User: What surface does this minibinder cover on its target, a DUF2507 domain-containing protein from Marinilactibacillus?

Target: MAEELPKNASLDAILLLRDQLLENLLGEEIDDILYWAGKELARQKHAHSVNDLPAMFDLFSFGTLTLENQRKHKLEYRLTGEVVEERLNHHSSASFALETGYLAQQLQVIDQIYTEAIYEVKVRKKEVWITVQSDPKEPLS

Starting binder: QKKRSEKEQAIFEVLLVIARAVKRALKPRFKSRGPPAGPGDDTRKILSELEEFEKALERALAQ

Co-folded model of the target and the binder:
Amino acid sequence: MAEELPKNASLDAILLLRDQLLENLLGEEIDDILYWAGKELARQKHAHSVNDLPAMFDLFSFGTLTLENQRKHKLEYRLTGEVVEERLNHHSSASFALETGYLAQQLQVIDQIYTEAIYEVKVRKKEVWITVQSDPKEPLS
Amino acid sequence: QKKRSEKEQAIFEVLLVIARAVKRALKPRFKSRGPPAGPGDDTRKILSELEEFEKALERALAQ
């Protein structure tokens, strides 16, 4: 007795892939693997400038990306919107490592500075914060 | 004949890229690690399910 097709097919495809299938596949390694996969996605779907990133996040249904704080080598982004809220409503421990790796890789290529990122979920607010750290003293690979 | 919306089309294309990127990221890990894990961690079955999802997306996008 399967309740099969939800009415919002694109959101349900996201939930099925990201929060059910990939969660089951990747288990405890989900953040490491998805971070790497986000960097692969960035290599295939280039942003040409920092200003393109919010539109790309919307296109990929990652959510609404806003830059909240900026320091010389540290950026703090906030990720919000309907997709983020729905994923957290269905799975409070949903992984956002894919988005994090995508952002880190895009900024590394755009800025030509070694860049990594981490994320933190604010479950009550239904938002995600991504901290991007760059280090011009590290060689790019 | 009317297809899915243009937004749904774009989302399915992005999901396909994500599925392929995850599959590529997983292949070296499966070669170097082998411990079976709990009930949700049968790597051969799980990789097969990801490949079935990928194929379903490809079929949908080909229409």
């Amino acid at each position: 007795m399967a309740e099969e097709l939800p009415k919002n097919a694109s959101l349900d495809a996201i939930l099925l892939l990201r929060d059910q299938l990939l969660e089951n596949l990747l288990g405890e390694e989900i953040d490491d693997i998805l971070y790497w996969a986000g960097k692969e996605l960035a290599r295939q779907k280039h942003a040409h400038s920092v200003n393109d990133l919010p539109a790309m996040f919307d296109l990929f249904s990652f959510g609404t990306l806003t830059l909240e704080n900026q320091r010389k080598h540290k950026l703090e982004y906030r990720l919000t919107g309907e997709v983020v809220e729905e994923r957290l409503n269905h799975h409070s421990s949903a992984s956002f490592a894919l988005e994090t790796g995508y952002l880190a890789q895009q900024l590394q290529v755009i800025d030509q500075i070694y860049t990594e990122a981490i994320y933190e979920v604010k479950v009550r607010k239904k938002e995600v914060w991504i901290t991007v750290q760059s280090d011009p003293k590290e060689p790019l690979s | 004949q009317k297809k899915r919306s243009e937004k749904e089309q774009a989302i399915f294309e992005v999901l396909l890229v994500i599925a392929r990127a995850v599959k590529r990221a997983l292949k070296p890990r499966f070669k170097s690690r082998g411990p079976p894990a709990g009930p949700g961690d049968d790597t051969r079955k799980i990789l097969s399910e990801l490949e079935e999802f990928e194929k379903a997306l490809e079929r949908a996008l080909a229409q």

Advisor: It covers a mostly helical, hydrophobic surface that includes target Ile14, Leu17, Leu21, Leu26, Trp36, Leu41 and Phe60, along with acidic Glu29 and Glu40. The binder's first helix supplies most of the contact, and its second adds Ile46 and Phe53. All structures and binding effects here are computed, not measured.

User: The first round is V14T on the binder. What happens?

Advisor: Val14, in the first helix, rests against target Phe60. With threonine, the modelled interaction is about as strong as before, so the starting design remains the running best. Threonine's similar shape may compensate for its polar hydroxyl, but there is no reliable pose to check.

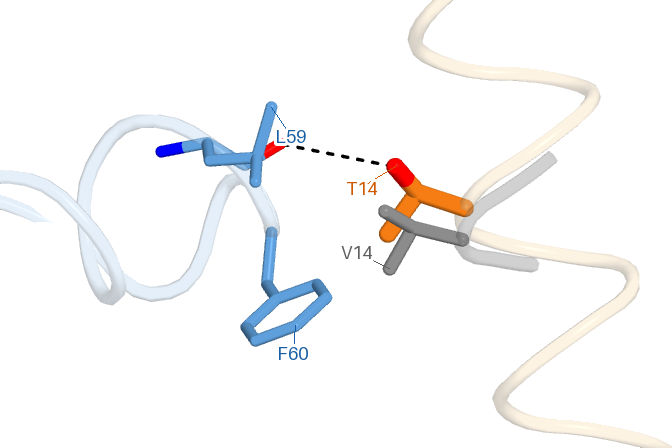
V14T is shown near target Leu59 and Phe60, with the old side chain gray, the new one orange and target residues blue. Only one of the repeated predictions is pictured each time, with dashes for its possible hydrogen bonds; the text counts only contacts that most of the models share.

User: What about E8F+V17R+R29L+E49I?

Advisor: In the first helix, Glu8 grazes target Ala9 and Ser10, Val17 meets target Leu41, and Arg29 lies against target Ile33 while forming a salt bridge with target Glu29. Second-helix Glu49 brushes target Leu21. The modelled interaction gets weaker, and the set is dropped. The new pose is uncertain. Losing the bridge or putting a charge beside a leucine could hurt, but neither effect is isolated.

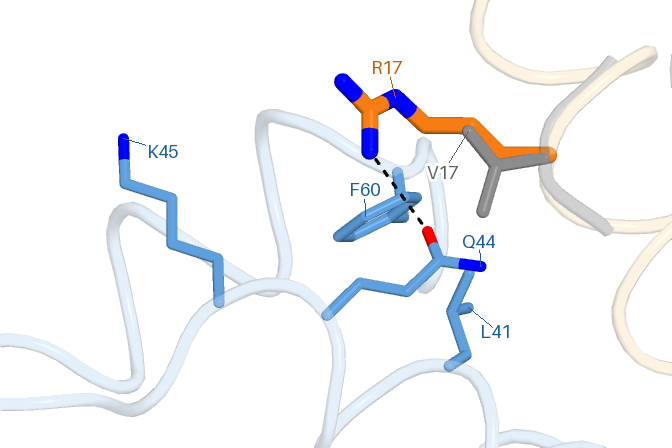
V17R is shown with target Leu41, Gln44, Lys45 and Phe60.

User: How does I11L+L15A+V22L+F53K fare?

Advisor: Along the first helix, Ile11 contacts target Ser10 and Ile14, Leu15 covers target Ala13, Ile14 and Leu17, and Val22 meets target Leu22 and Leu26. Phe53 lies on target Leu16, Leu17 and Leu21. Modelled strength hardly changes, and the set is not kept.

Binder Leu11 meets target Ser10 and Leu11, binder Leu22 keeps valine's partners, Ala15 only skims target Ile14, and Lys53 has no stable partner. The binder shifts, losing some contacts but gaining others with target Glu40, Phe60 and Phe62, which may offset the losses.

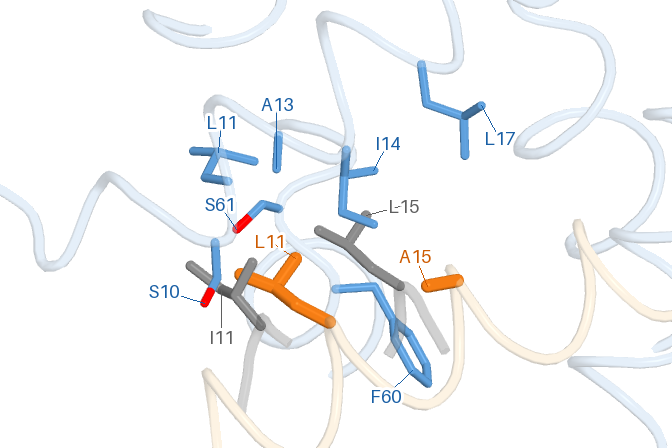
I11L and L15A appear with target Ser10, Leu11, Ala13, Ile14 and Leu17.

User: And I18F?

Advisor: Ile18, midway along the first helix, sits against target Leu17 and Leu98. Phenylalanine weakens the modelled interaction, so isoleucine stays. No dependable pose emerges, though the rigid ring may be too bulky for this spot.

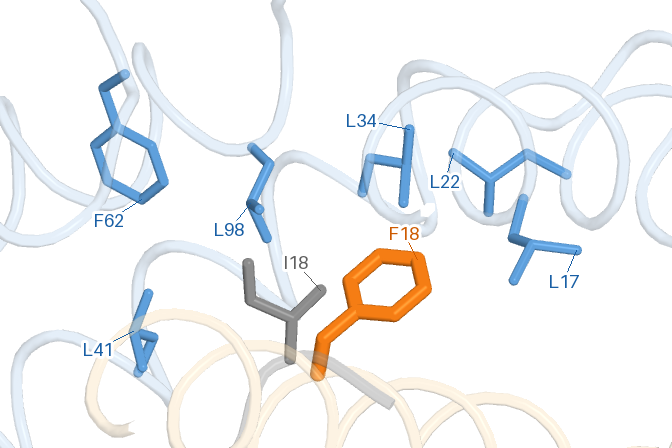
I18F is drawn among target Leu17, Leu22, Leu34, Leu41, Phe62 and Leu98.

User: What does F12V do?

Advisor: First-helix Phe12 lightly touches target Ala9, Ser10 and Ala13. The modelled interaction holds level, leaving the running best unchanged. Val12 makes no lasting contact, and the binder shifts. It gains contacts with target Lys45, Leu59 and Phe60 while losing others, including Arg24's salt bridge to target Glu40, in what may be an even trade.

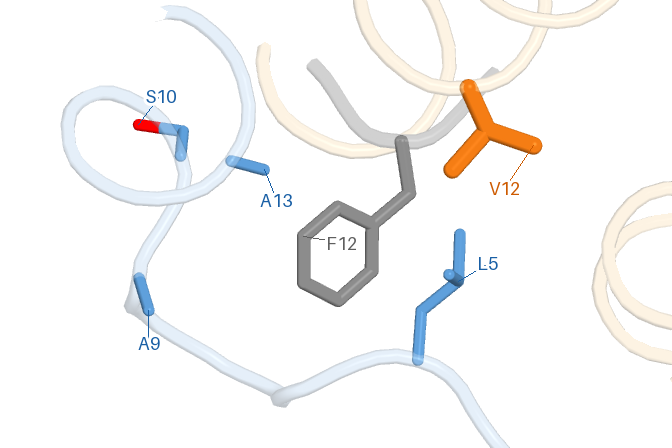
F12V is shown beside target Leu5, Ala9, Ser10 and Ala13.

User: What follows from E8G?

Advisor: Glu8 only just reaches target Ala9 and Ser10. Glycine makes no real difference to the modelled interaction and is not adopted. It still grazes target Ser10, and the glutamate side chain probably contributes little.

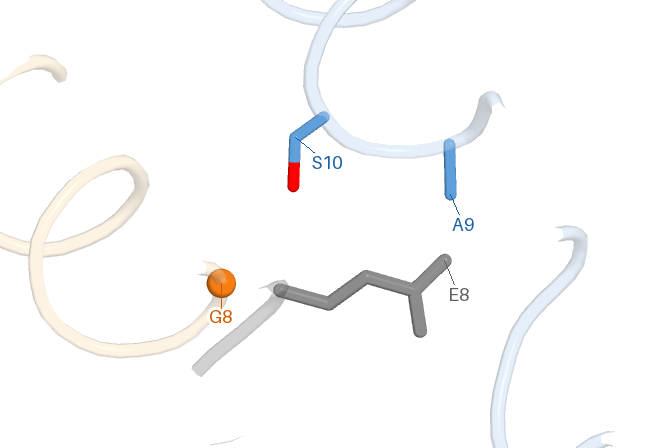
E8G appears with target Ala9 and Ser10.

User: And F12Y?

Advisor: Phe12 again starts with its light touch on target Ala9, Ser10 and Ala13. Predicted strength is much the same, so phenylalanine remains. Tyr12 brushes target Ala13, and binder Arg24 gains contact with target Trp36. With valine also tolerated, this position seems undemanding.

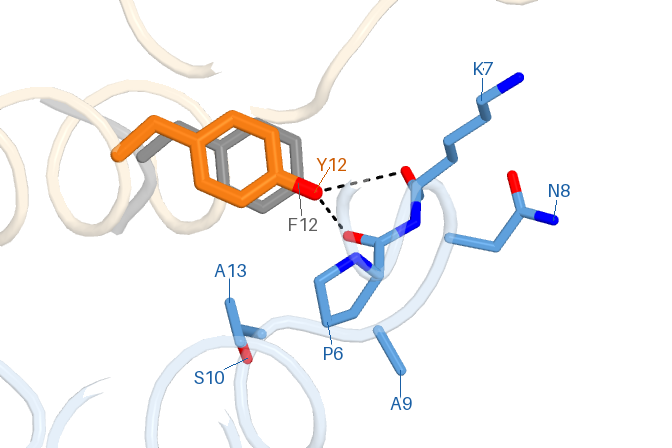
F12Y is drawn alongside target Pro6, Lys7, Asn8, Ala9, Ser10 and Ala13.

User: What happens with T43L?

Advisor: Thr43, in the second helix, has no consistent contact with the target. The modelled interaction gets stronger, making this the running best. Leu43 just reaches target Leu25. Elsewhere, binder Lys7 settles against target Leu59, and binder Ala10 and Ile11 against target Phe60. Leucine favors helices more than threonine does, so it may help by steadying the binder as well as through its small direct contact.

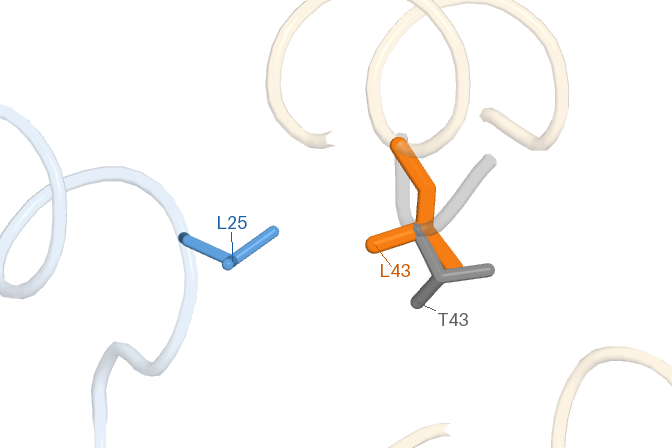
T43L is shown with target Leu25.

User: With Leu43 carried forward, what does K7H do?

Advisor: First-helix Lys7 forms a salt bridge with target Asp58, hydrogen-bonds to that residue's backbone and leans on target Leu59. This round gives a weaker modelled interaction, and lysine stays. Mostly neutral histidine would probably give up the charge pairing, but the pose is too uncertain to confirm that.

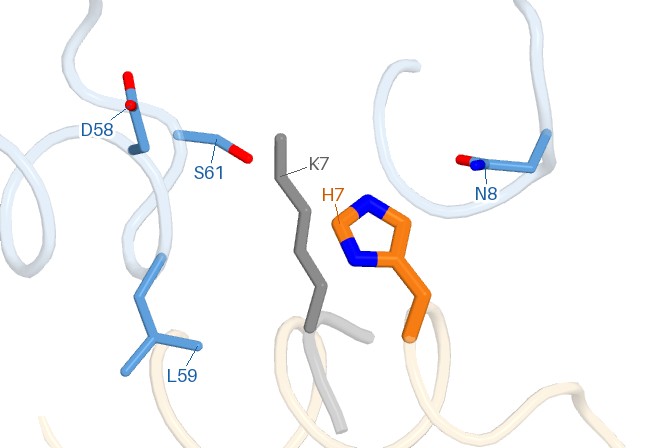
K7H appears near target Asn8, Asp58, Leu59 and Ser61.

User: How about A21I?

Advisor: Ala21, in the first helix, sits against target Trp36 and Ala37 in the running best. The modelled interaction becomes far stronger, and the substitution is kept. Ile21 retains those partners and extends to target Glu40 and Leu41. Binder Ile18 also reaches target Leu41, and Phe12 settles on target Ala9, although the first-helix contacts gained with T43L disappear. The larger hydrophobic side chain likely fills space that alanine leaves empty.

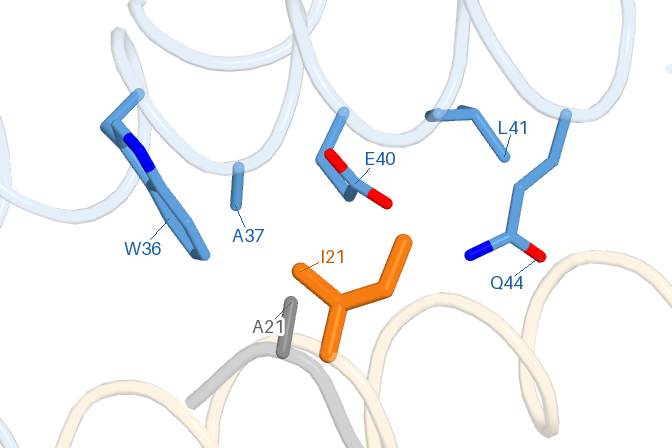
A21I is drawn with target Trp36, Ala37, Glu40, Leu41 and Gln44.

User: What does F53A do to that design?

Advisor: Phe53 spans target Ala13, Leu16, Leu17 and Leu21. With alanine, the modelled interaction is far weaker, so the substitution is discarded. Ala53 merely grazes target Leu21. Binder Ile18 loses target Leu17 and Leu41, and target Leu25 meets binder Glu49 instead of binder Leu26. The ring seems both to cover a hydrophobic patch and to support neighboring packing.

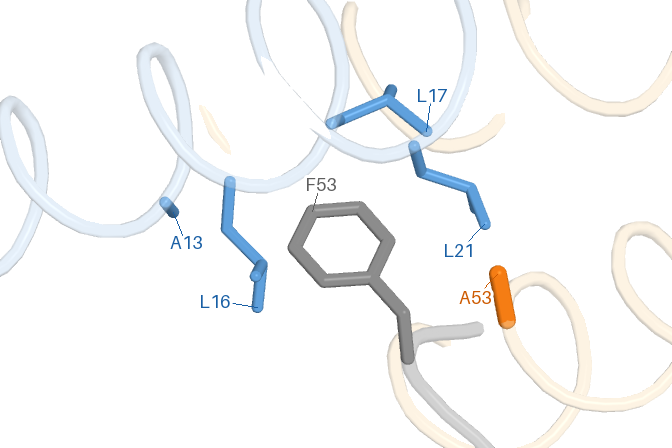
F53A is shown against target Ala13, Leu16, Leu17 and Leu21.

User: And K7H+V17I+R24E+F53A?

Advisor: Lys7 bonds with target Asp58, Val17 contacts target Leu41, first-helix Arg24 now skims target Glu40 and Gln44, and Phe53 covers its leucine-rich patch. The modelled interaction weakens greatly, and nothing is carried forward.

His7 hydrogen-bonds to the backbone of target Asp58 and Leu59, and Ile17 keeps target Leu41. Glu24 has no stable partner, and Ala53 scarcely reaches target Leu21. The losses elsewhere match those of F53A alone, making it the likeliest cause.

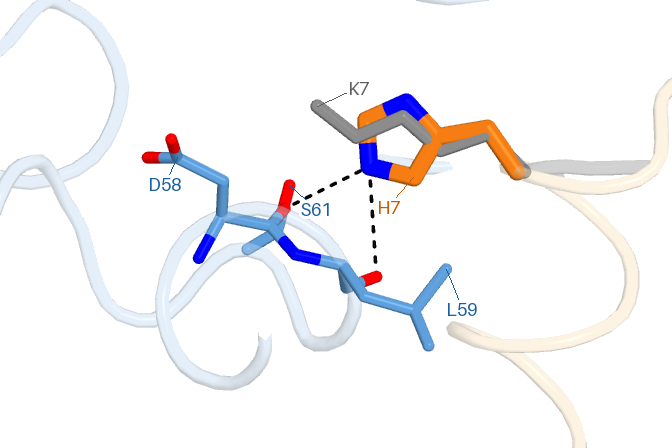
K7H is drawn beside target Asp58, Leu59 and Ser61.

User: What comes of R4Y+K7H+V17I+A25I?

Advisor: Arg4, in a loop, has no regular target partner. Lys7 pairs with target Asp58, Val17 meets target Leu41, and first-helix Ala25 touches target Trp36. Together the substitutions strengthen the modelled interaction, and all enter the running best.

Tyr4 lies on target Leu5. His7 hydrogen-bonds to the backbone of target Asp58 and Leu59 and rests against the latter. Ile17 only brushes target Leu41, Gln44 and Lys45. Ile25 spreads over target Ile33, Trp36 and Ala37, while Ile21 loses that tryptophan. Added hydrophobic coverage may explain the gain, but no single substitution can be credited, and K7H alone weakens the prediction in an earlier design.

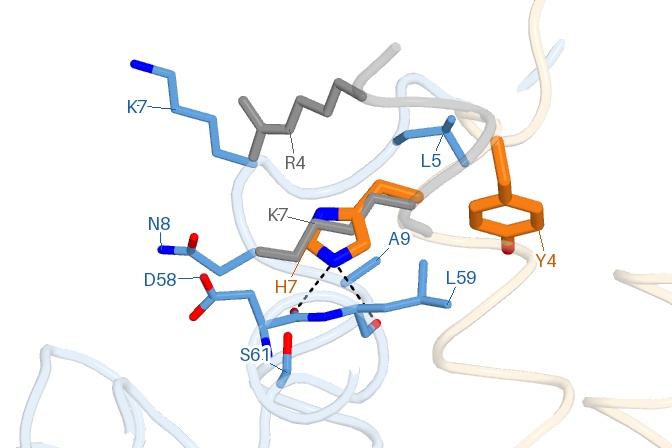
K7H and R4Y appear with target residues including Leu5, Asp58, Leu59 and Ser61.

User: What about R24D?

Advisor: In this running best, Arg24 forms a salt bridge with target Glu40. The modelled interaction is essentially unchanged, and arginine stays. Asp24 has no persistent target contact, so the bridge seems to add little, perhaps because water competes for both charges.

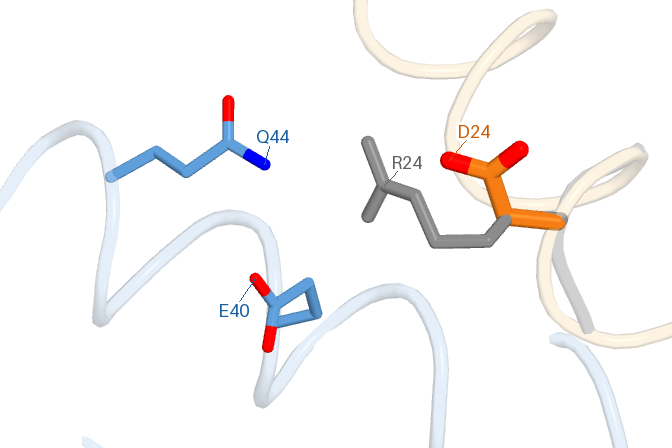
R24D is shown near target Glu40 and Gln44.

User: How does F53A fare in this design?

Advisor: Phe53 still covers target Ala13, Leu16, Leu17 and Leu21. The modelled interaction gets weaker, so the ring is retained. Ala53 keeps just a faint touch on target Leu21, and binder Ile46 loses target Asn24. New contacts from binder Leu15 to target Arg18 and binder Glu49 to target Leu21 apparently cannot replace the lost packing.

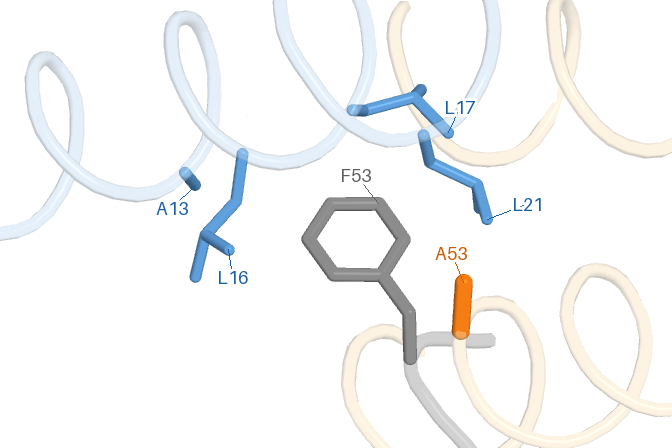
F53A appears with target Ala13, Leu16, Leu17 and Leu21.

User: And R33P?

Advisor: Arg33, late in the first helix, makes no sustained target contact. Proline leaves the modelled interaction about level and is not taken up. It makes no such contact either. Proline often disrupts helices, but may be tolerated this near the end of one.

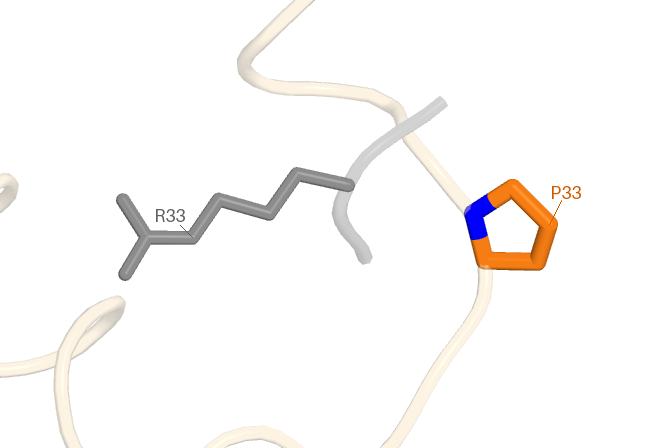
R33P is shown with the old binder laid onto the new pose and no target residue close enough to draw.

User: What does I18T do?

Advisor: Ile18 now contacts target Leu17, Leu41 and Leu98. The modelled interaction is neither clearly stronger nor weaker, so isoleucine remains. Thr18 keeps only target Leu98, while binder Val14 gains target Phe62. Considering I18F too, a compact branched shape may matter more here than strict hydrophobicity, although the two rounds start from different designs.

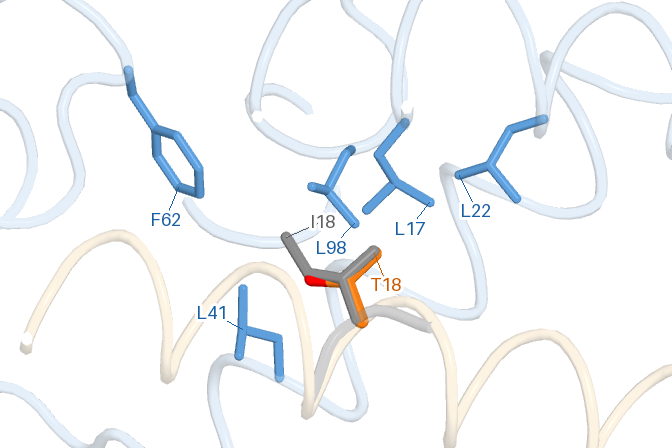
I18T is drawn among target Leu17, Leu22, Leu41, Phe62 and Leu98.

User: Which design is best overall?

Advisor: It carries R4Y+K7H+V17I+A21I+A25I+T43L, and its modelled interaction is far stronger than the starting design's, with a confidently predicted interface.

Final binder: QKKYSEHEQAIFEVLLIIARIVKRILKPRFKSRGPPAGPGDDLRKILSELEEFEKALERALAQ

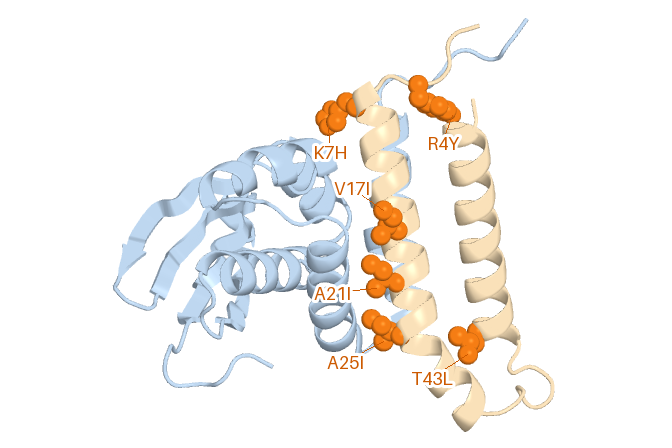
The final complex shows the target in pale blue and the binder in pale orange, with side chains that differ from the start as orange spheres.

User: What does this target want from a binder?

Advisor: The predictions favor broad hydrophobic coverage from both helices. The clearest preferences are isoleucine at binder position 21, against target Ala37, Glu40 and Leu41, and phenylalanine at 53, over target Leu16, Leu17 and Leu21. Leucine at 43 also helps. Binder Tyr4, His7, Ile17 and Ile25 are supported only as a group. Nonpolar side chains at binder positions 11, 14, 15, 18, 22, 26 and 46 supply much of the remaining packing, with threonine tolerated at 14 or 18.

Binder positions 8, 12, 24 and 33 accept the single substitutions tried, even at the cost of the salt bridge to target Glu40. The predictions argue against a bulky ring at 18, histidine at 7 introduced alone, and above all shrinking Phe53 to alanine. Losing that ring is tolerated only with lysine there, alongside other substitutions and a shifted pose.